Side-chain changes in a minibinder against WtpC

WtpC is the ATP-binding protein of a molybdate/tungstate import system. The site considered here combines helices, strands and loops, with aromatic and aliphatic side chains interspersed with charged ones.

The target sequence: MSSIIEFKDISKHYSDSDFSIDNFNLSVEKGDFVTMIGGSGCGKTTILKMINGLITPDRGSVIVNGKDVSESDIVELRRRIGYAIQGTMLFPHLNVRENIAYVPNLIHENDSEKTDEAIDKWLDIVGLDSSILNRYPHELSGGQQQRVGIARALAASPAILLMDEPFSAVDEITRTQLQKEMKEIHEKTKITVMFVTHDIREALYLADKVLVMQNGIVHQFDTPNEVLNHPATPFVEKLLERTKFILNK

The starting design, a helical minibinder of 69 residues: MTLFERLRIMFEASLFEDLKAKARRRFPGISEEEVEEKARYWLQVERQTADVNPAVLRLLIRLFLRRLQ

Predicted starting complex, target first:
């Protein structure tokens, strides 16, 4: 068992904000589905962006796949990270095939045989039929657009998939189906996932490990069963009580 | 202005011309003003994707530079 993502003594301060992260430490094992939940503005998106090199910490190190993000071959490192963010649109001028193949075409310099094999694989994994390959994003349902976005993120065969509230804009029925499909994709690929959500039921359902944060502080990092049955702090207890109250009423 | 920023500007100008050509093919009969509006919107979406995945932008610029040779 080895870590694929490590945060070592991370600090980040924003000069025009009360928000900060101080002495943040986290170790994510390869193949884990990690969900991140907490209060609004608790630092979840900042943590994701540090993994992808979009935000540089003020202190400490972020190690990804054995390489310090700040000091290594960043192009090679970032190539192995897939990123799916709520609000990142599919390319409206590209059809489904072109959207999924965007990064593979850059890597393989338009080797059509390798690209076609990758597209067929990723369509099957996200549960879409090849009949949609020539459609444009406006011709797709919201659920189909999300599945294409996931396929696009996976198409370069990344070691890590980063997802920032990827299902927040869909209705509950579609969201439940996408959650099931994401879990199946993870089982098939064993890709390491960092998944930010505000929905604790989603976090508990999807995760191998749940990270509960508030104000840049880790409150708990445990299996869903441990979080449910042995909440480590009053903040975690309150978060669970809110969810149980909604479910019981 | 850095060399990377100058290369990005050149790349995006080339991409904008490609996007206009694509708009003309996809929507025959629209005005040049509409072609430019669609191409600007499409460029904006490409910029947003590049901003969240800077490795992709660097690959795009590297391939752009190869074409100039």
């Amino acid at each position: 068992m080895s870590s694929i993502i490590e945060f070592k003594d991370i600090s980040k301060h924003y000069s025009d904000s009360d928000f900060s992260i101080d002495n943040f430490n986290l170790s994510v094992e390869k193949g884990d589905f990690v969900t991140m939940i907490g209060g609004s503005g608790c630092g979840k998106t900042t943590i994701l962006k540090m993994i992808n090199g979009l935000i540089t910490p003020d202190r400490g190190s972020v190690i990804v796949n054995g390489k310090d993000v700040s000091e290594s071959d960043i192009v090679e490192l970032r190539r192995r990270i897939g990123y799916a963010i709520q609000g990142t649109m599919l390319f409206p001028h590209l059809n489904v095939r072109e959207n999924i193949a965007y990064v593979p075409n850059l890597i393989h310099e338009n080797d059509s045989e390798k690209t076609d094999e990758a597209i067929d694989k990723w369509l099957d994994i996200v549960g879409l039929d090849s009949s949609i390959l020539n459609r444009y994003p406006h011709e797709l349902s919201g659920g189909q657009q999300q599945r294409v976005g996931i396929a696009r993120a996976l198409a370069a065969s990344p070691a890590i998939l980063l997802m920032d509230e990827p299902f927040s804009a869909v209705d509950e029925i579609t969201r439940t189906q996408l959650q099931k499909e994401m879990k199946e994709i993870h089982e098939k690929t064993k890709i390491t996932v960092m998944f930010v959500t505000h929905d604790i039921r989603e976090a508990l359902y999807l995760a191998d490990k749940v990270l509960v944060m508030q104000n840049g502080i880790v409150h708990q990092f445990d299996t869903p069963n441990e979080v449910l049955n042995h909440p480590a702090t009053p903040f975690v207890e309150k978060l669970l009580e809110r969810t149980k109250f909604i479910l019981n009423k | 202005m850095t060399l990377f920023e100058r290369l990005r500007i050149m790349f995006e100008a080339s991409l904008f011309e490609d996007l206009k050509a694509k708009a003309r093919r996809r929507f025959p009969g629209i005005s040049e003003e509409e072609v430019e509006e669609k191409a600007r919107y499409w460029l904006q979406v490409e910029r947003q994707t590049a901003d969240v995945n800077p490795a992709v932008l660097r690959l795009l610029i590297r391939l752009f530079l190869r074409r100039l040779q």

In the starting model, the binder's first two helices met the target loop carrying F91, P92 and H93, while its third helix lay against target residues including V75, R78 and L106. Each variant made one change to the parent sequence, meaning the best design up to that point. All structures and shifts in binding described here were computed, with none measured in an experiment.

L63K, in the binder's third helix, greatly improved predicted binding. The leucine had rested against target L106, whereas the lysine only grazed L106 and E109. A positive charge near the acidic E109 may have suited this spot, but no salt bridge appeared, and such light contacts do not fully explain so large a gain. L63K was carried forward.

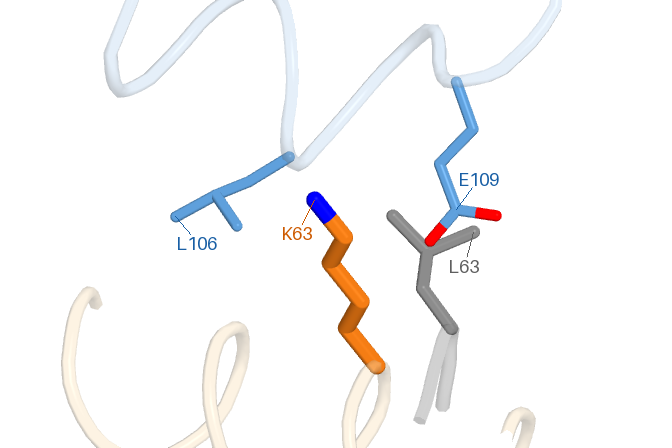
L63K beside target L106 and E109, with the old side chain in gray, the new one in orange and target residues in blue. In every panel, a dashed line is a polar contact in that particular model; some don't hold up in repeat predictions, and the text doesn't count them.

With L59S, one turn earlier in that helix, the modelled interface deteriorated sharply. The leucine had packed against target V75 and L106, and with serine the binder could no longer be placed reliably on the target. A small polar side chain probably could not cover these hydrophobic residues. The parent sequence kept L59.

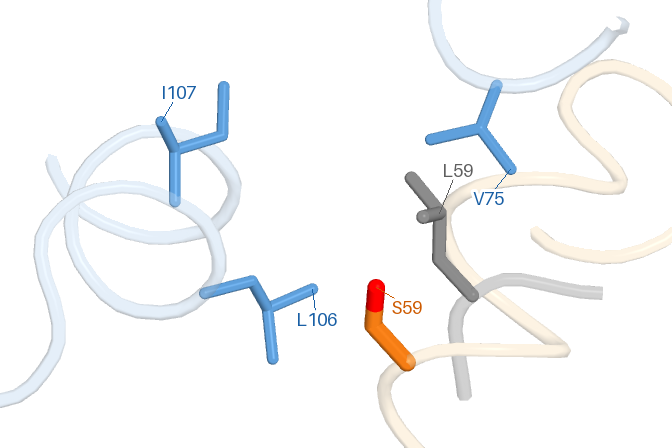
L59S with target V75, L106 and I107.

V52N, at the end of the second helix, improved predicted binding. Valine had leaned on target I85, while the asparagine made only glancing contact with the target's own N52, L54 and Y83. Asparagine often suits the ends of helices, so the benefit may have come from local backbone shape; the contacts alone do not account for it. The change joined L63K in the parent sequence.

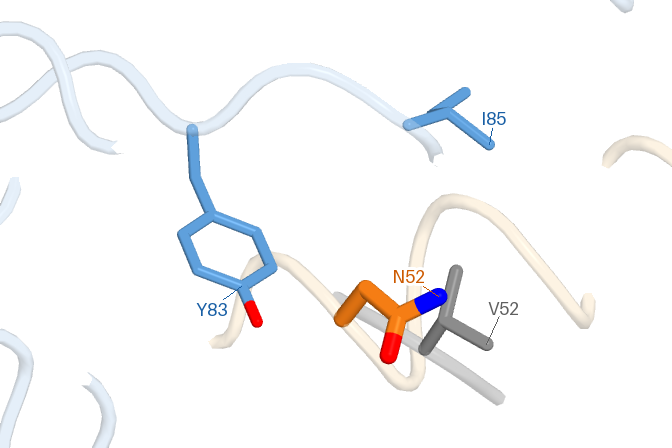
V52N with target Y83 and I85.

T49E, in the second helix, left predicted binding essentially unchanged. Threonine had touched target I85 and F91. Glutamate kept F91, gave up I85 and formed a salt bridge with target R152. Elsewhere, binder N52 gained a backbone hydrogen bond to target N52, and binder A55 met target R79. The cost of partly burying a charge may have cancelled these gains, and the change was not kept.

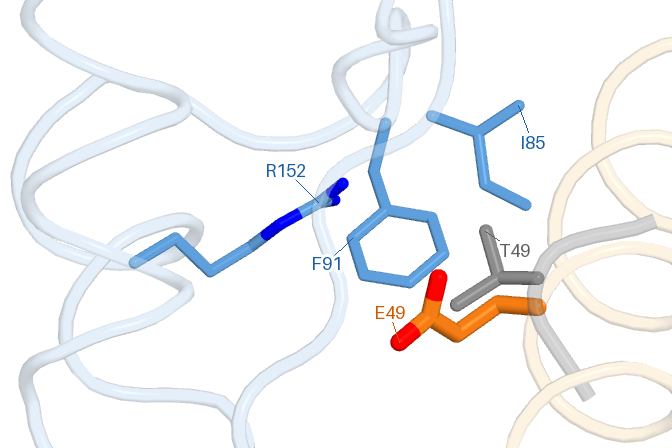
T49E with target I85, F91 and R152.

Predicted binding was strongly reduced by N53F, in the loop between the binder's second and third helices. The asparagine had only brushed target Y83, and the phenylalanine packed against it, so the contacts do not explain the loss. One possibility is that the turn needed a small polar residue to hold the neighbouring helices in position. N53 stayed.

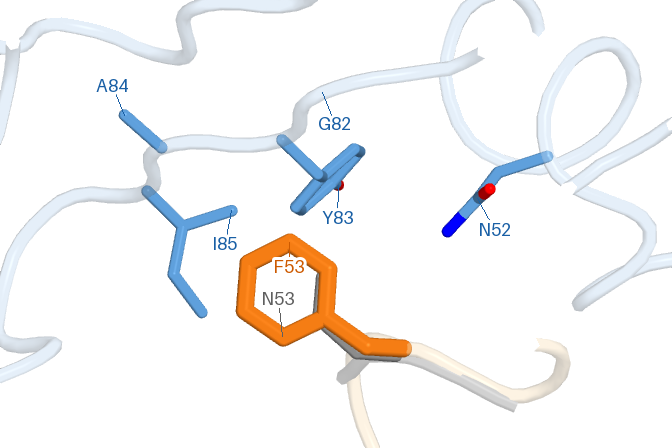
N53F with target N52, G82, Y83, A84 and I85.

E46Y, in the second helix, made the modelled interface deteriorate severely. The glutamate had lain against target F91, H93 and Y102, forming hydrogen bonds with the latter two. The tyrosine variant gave no dependable bound arrangement. A bulky ring with one hydroxyl was presumably a poor substitute for a carboxylate able to accept both hydrogen bonds, and E46 was retained.

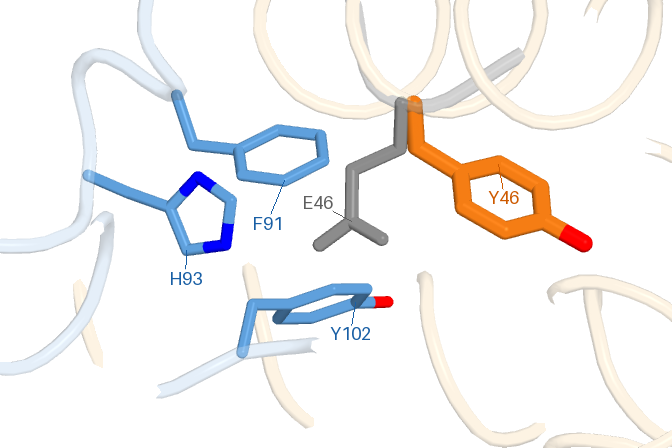
E46Y with target F91, H93 and Y102.

After R26A, in the first helix, predicted binding was greatly reduced. The arginine had hydrogen-bonded to the backbone of target H93 and rested on Y136, while alanine made no lasting contact. A backbone hydrogen bond gained between binder N52 and target N52 did not compensate. The position seemed to need arginine's reach and hydrogen-bond donors, and the variant was dropped.

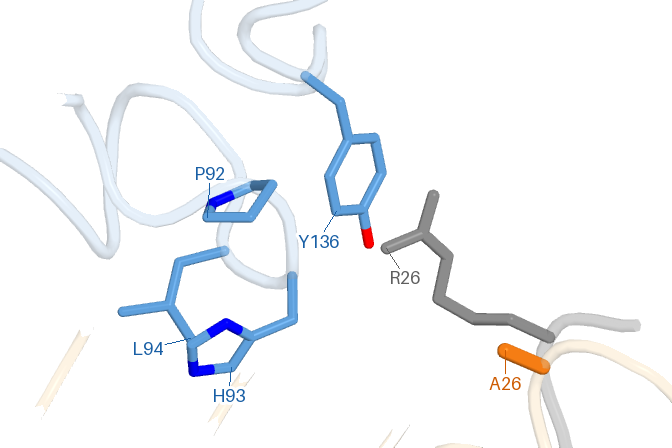
R26A with target P92, H93, L94 and Y136.

A55D, near the start of the third helix, made little difference to predicted binding. Aspartate preserved alanine's contact with target R78 and added Y83, without forming a salt bridge. Binder N53 also gained contact with target I85 and a hydrogen bond to the backbone of Q86, and binder V56 reached target Y102. The extra contacts brought no net benefit, perhaps because aspartate is costly to strip of water. The parent sequence kept A55.

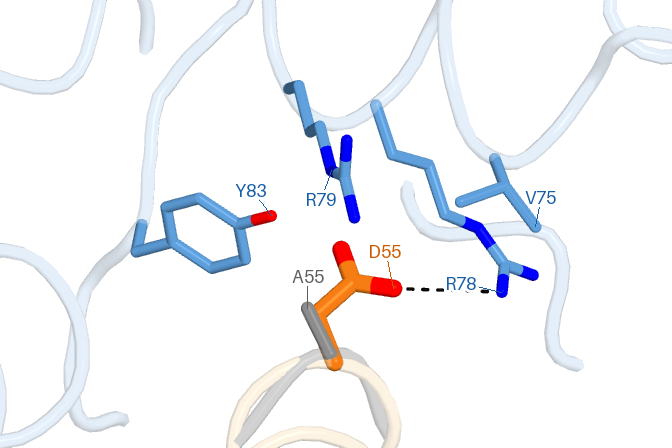
A55D with target V75, R78, R79 and Y83.

With T49F, back in the second helix, the modelled interface improved. Where threonine had touched target I85 and F91, the phenylalanine nestled among F91, Y102, V103 and R152. Binder N52 gained its backbone hydrogen bond to target N52, and binder R58 formed a salt bridge with target D73. Since glutamate here had brought the same hydrogen bond without a benefit, filling a largely hydrophobic pocket with an aromatic ring was a likelier explanation. T49F entered the parent sequence alongside V52N/L63K.

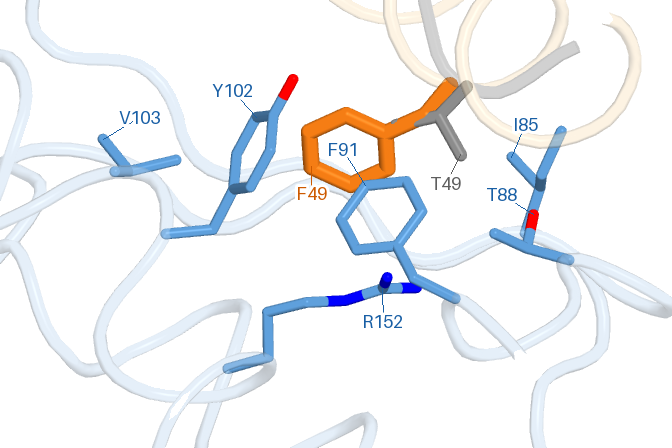
T49F with target I85, T88, F91, Y102, V103 and R152.

Q48K, at the adjacent position, left predicted binding about where it was. Neither glutamine nor lysine engaged the target consistently, so the added charge probably had nothing to act on. The change was not adopted.

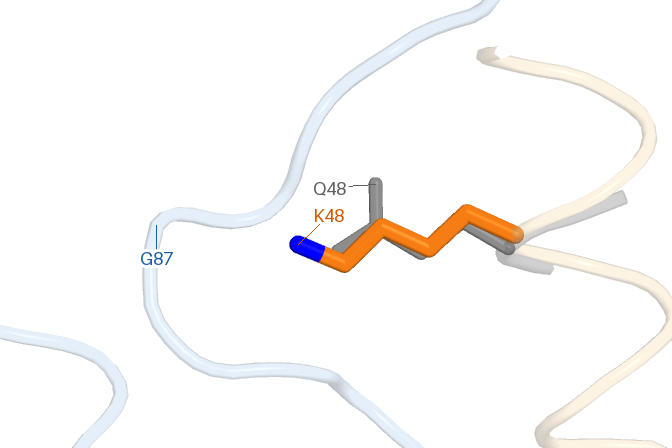
Q48K with target G87.

L19A, in the first helix, reduced predicted binding. Leucine had sat against target H93, and alanine lost that contact. Binder K22 gained a hydrogen bond to the H93 backbone and binder P54 met target R78, but binder R58 lost its salt bridge to target D73, and binder R62 came near the similarly charged target R79. Uncovering part of the histidine ring plausibly contributed to the loss. L19 remained.

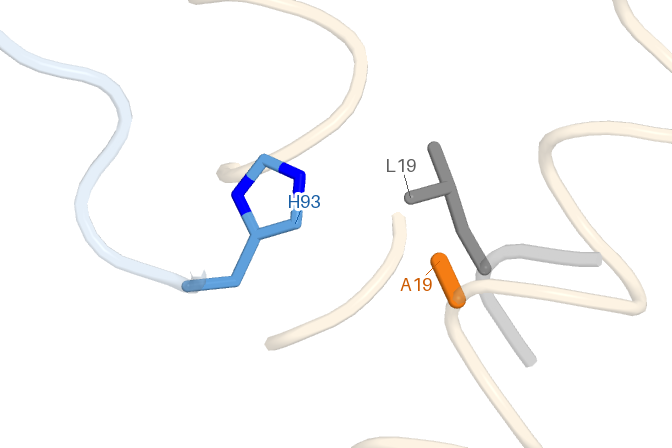
L19A with target H93.

With W42Y, in the second helix, the modelled interface held roughly steady. Tyrosine maintained tryptophan's contact with target H93 and added P92, and binder F49 picked up target I85. Meanwhile, binder R58 lost its pairing with target D73 and approached the positive R78. The large indole ring appeared dispensable, but the parent sequence stayed as it was.

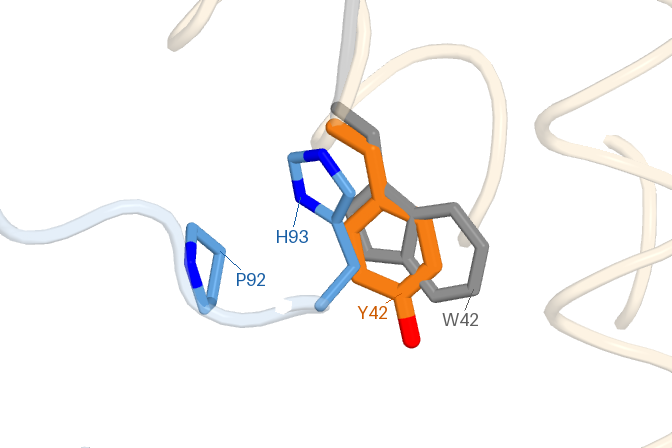
W42Y with target P92 and H93.

R62H, in the third helix, had no clear effect on predicted binding. Arginine had lain against target L77, whereas histidine found no stable partner. Binder A55 gained contact with target R79, and the salt bridge from binder R58 to target D73 disappeared. The L77 contact from this position seemed to contribute little, and the change was set aside.

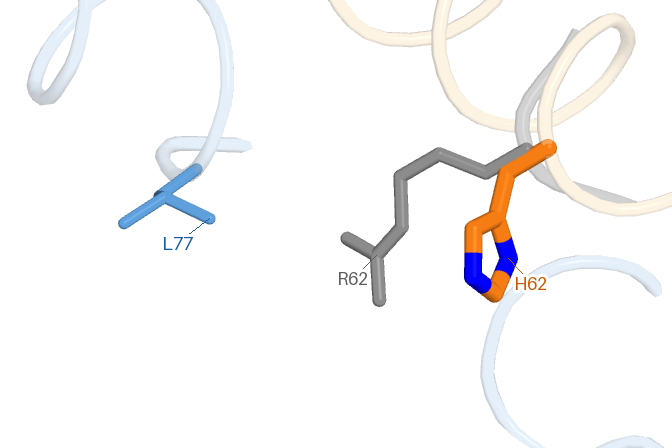
R62H with target L77.

W42D, in the second helix, left predicted binding largely unchanged. Even the short, charged aspartate still touched target H93, although binder R58 again lost its salt bridge to target D73. Together with the tyrosine variant, this suggested that position 42 needed neither bulk nor aromaticity. W42 was kept.

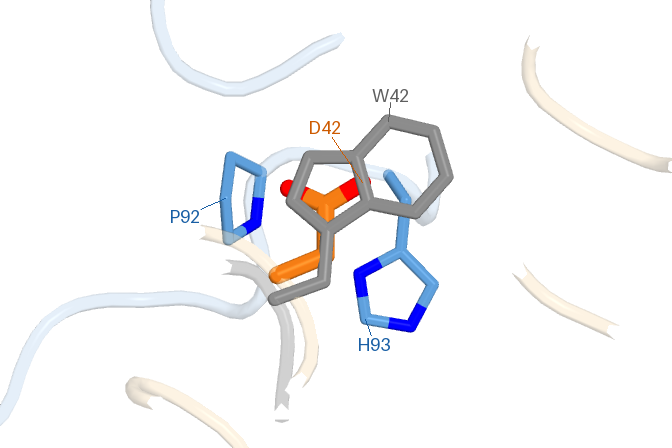
W42D with target P92 and H93.

After V56I, in the third helix, the modelled interface was about as good as before. Both side chains packed against target V103, so the extra carbon apparently found nothing new to cover. Binder R62 moved near the like charge of target R79, and binder R58 parted from target D73. The change was not carried forward.

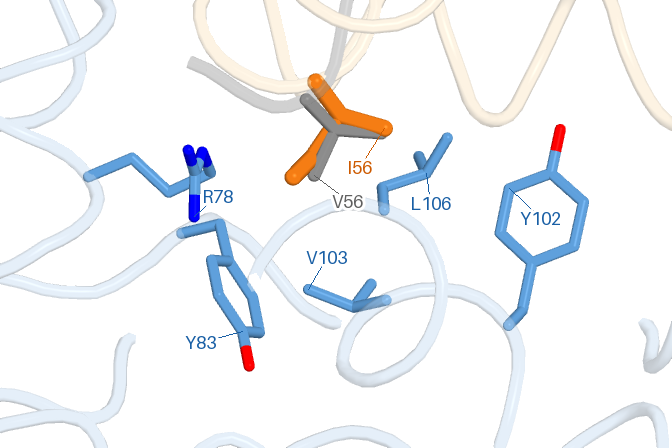
V56I with target R78, Y83, Y102, V103 and L106.

The best design of the series carried T49F/V52N/L63K. Its predicted binding was greatly improved over the start, and its interface was modelled with confidence.

Its sequence: MTLFERLRIMFEASLFEDLKAKARRRFPGISEEEVEEKARYWLQVERQFADNNPAVLRLLIRKFLRRLQ

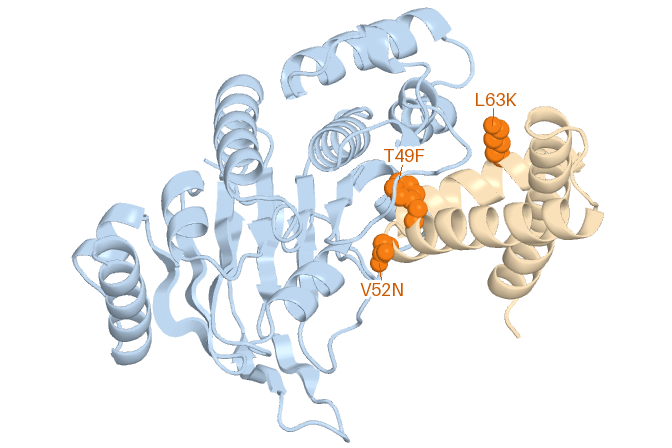
The whole final complex, with the target in pale blue, the binder in pale orange and the T49F/V52N/L63K side chains as orange spheres.

Overall, the predictions favored a binder that surrounded the target's H93 loop, with glutamate at 46 to hydrogen-bond to target H93 and Y102, arginine at 26 to reach target Y136, and leucine at 19 to cover the histidine. They also favored hydrophobic packing from phenylalanine at 49, among target F91, Y102, V103 and R152, and from leucine at 59, against target L106. Polar residues did better at lightly engaged binder positions, namely asparagine at 52 and 53 and lysine at 63.

The changes tried at binder positions 42, 48, 55, 56 and 62 were tolerated without benefit, and the salt bridge from binder R58 to target D73 was often lost with no predicted penalty. The changes to avoid, on these predictions, were shortening the side chains at 19, 26 or 59 and placing an aromatic ring at 46 or 53.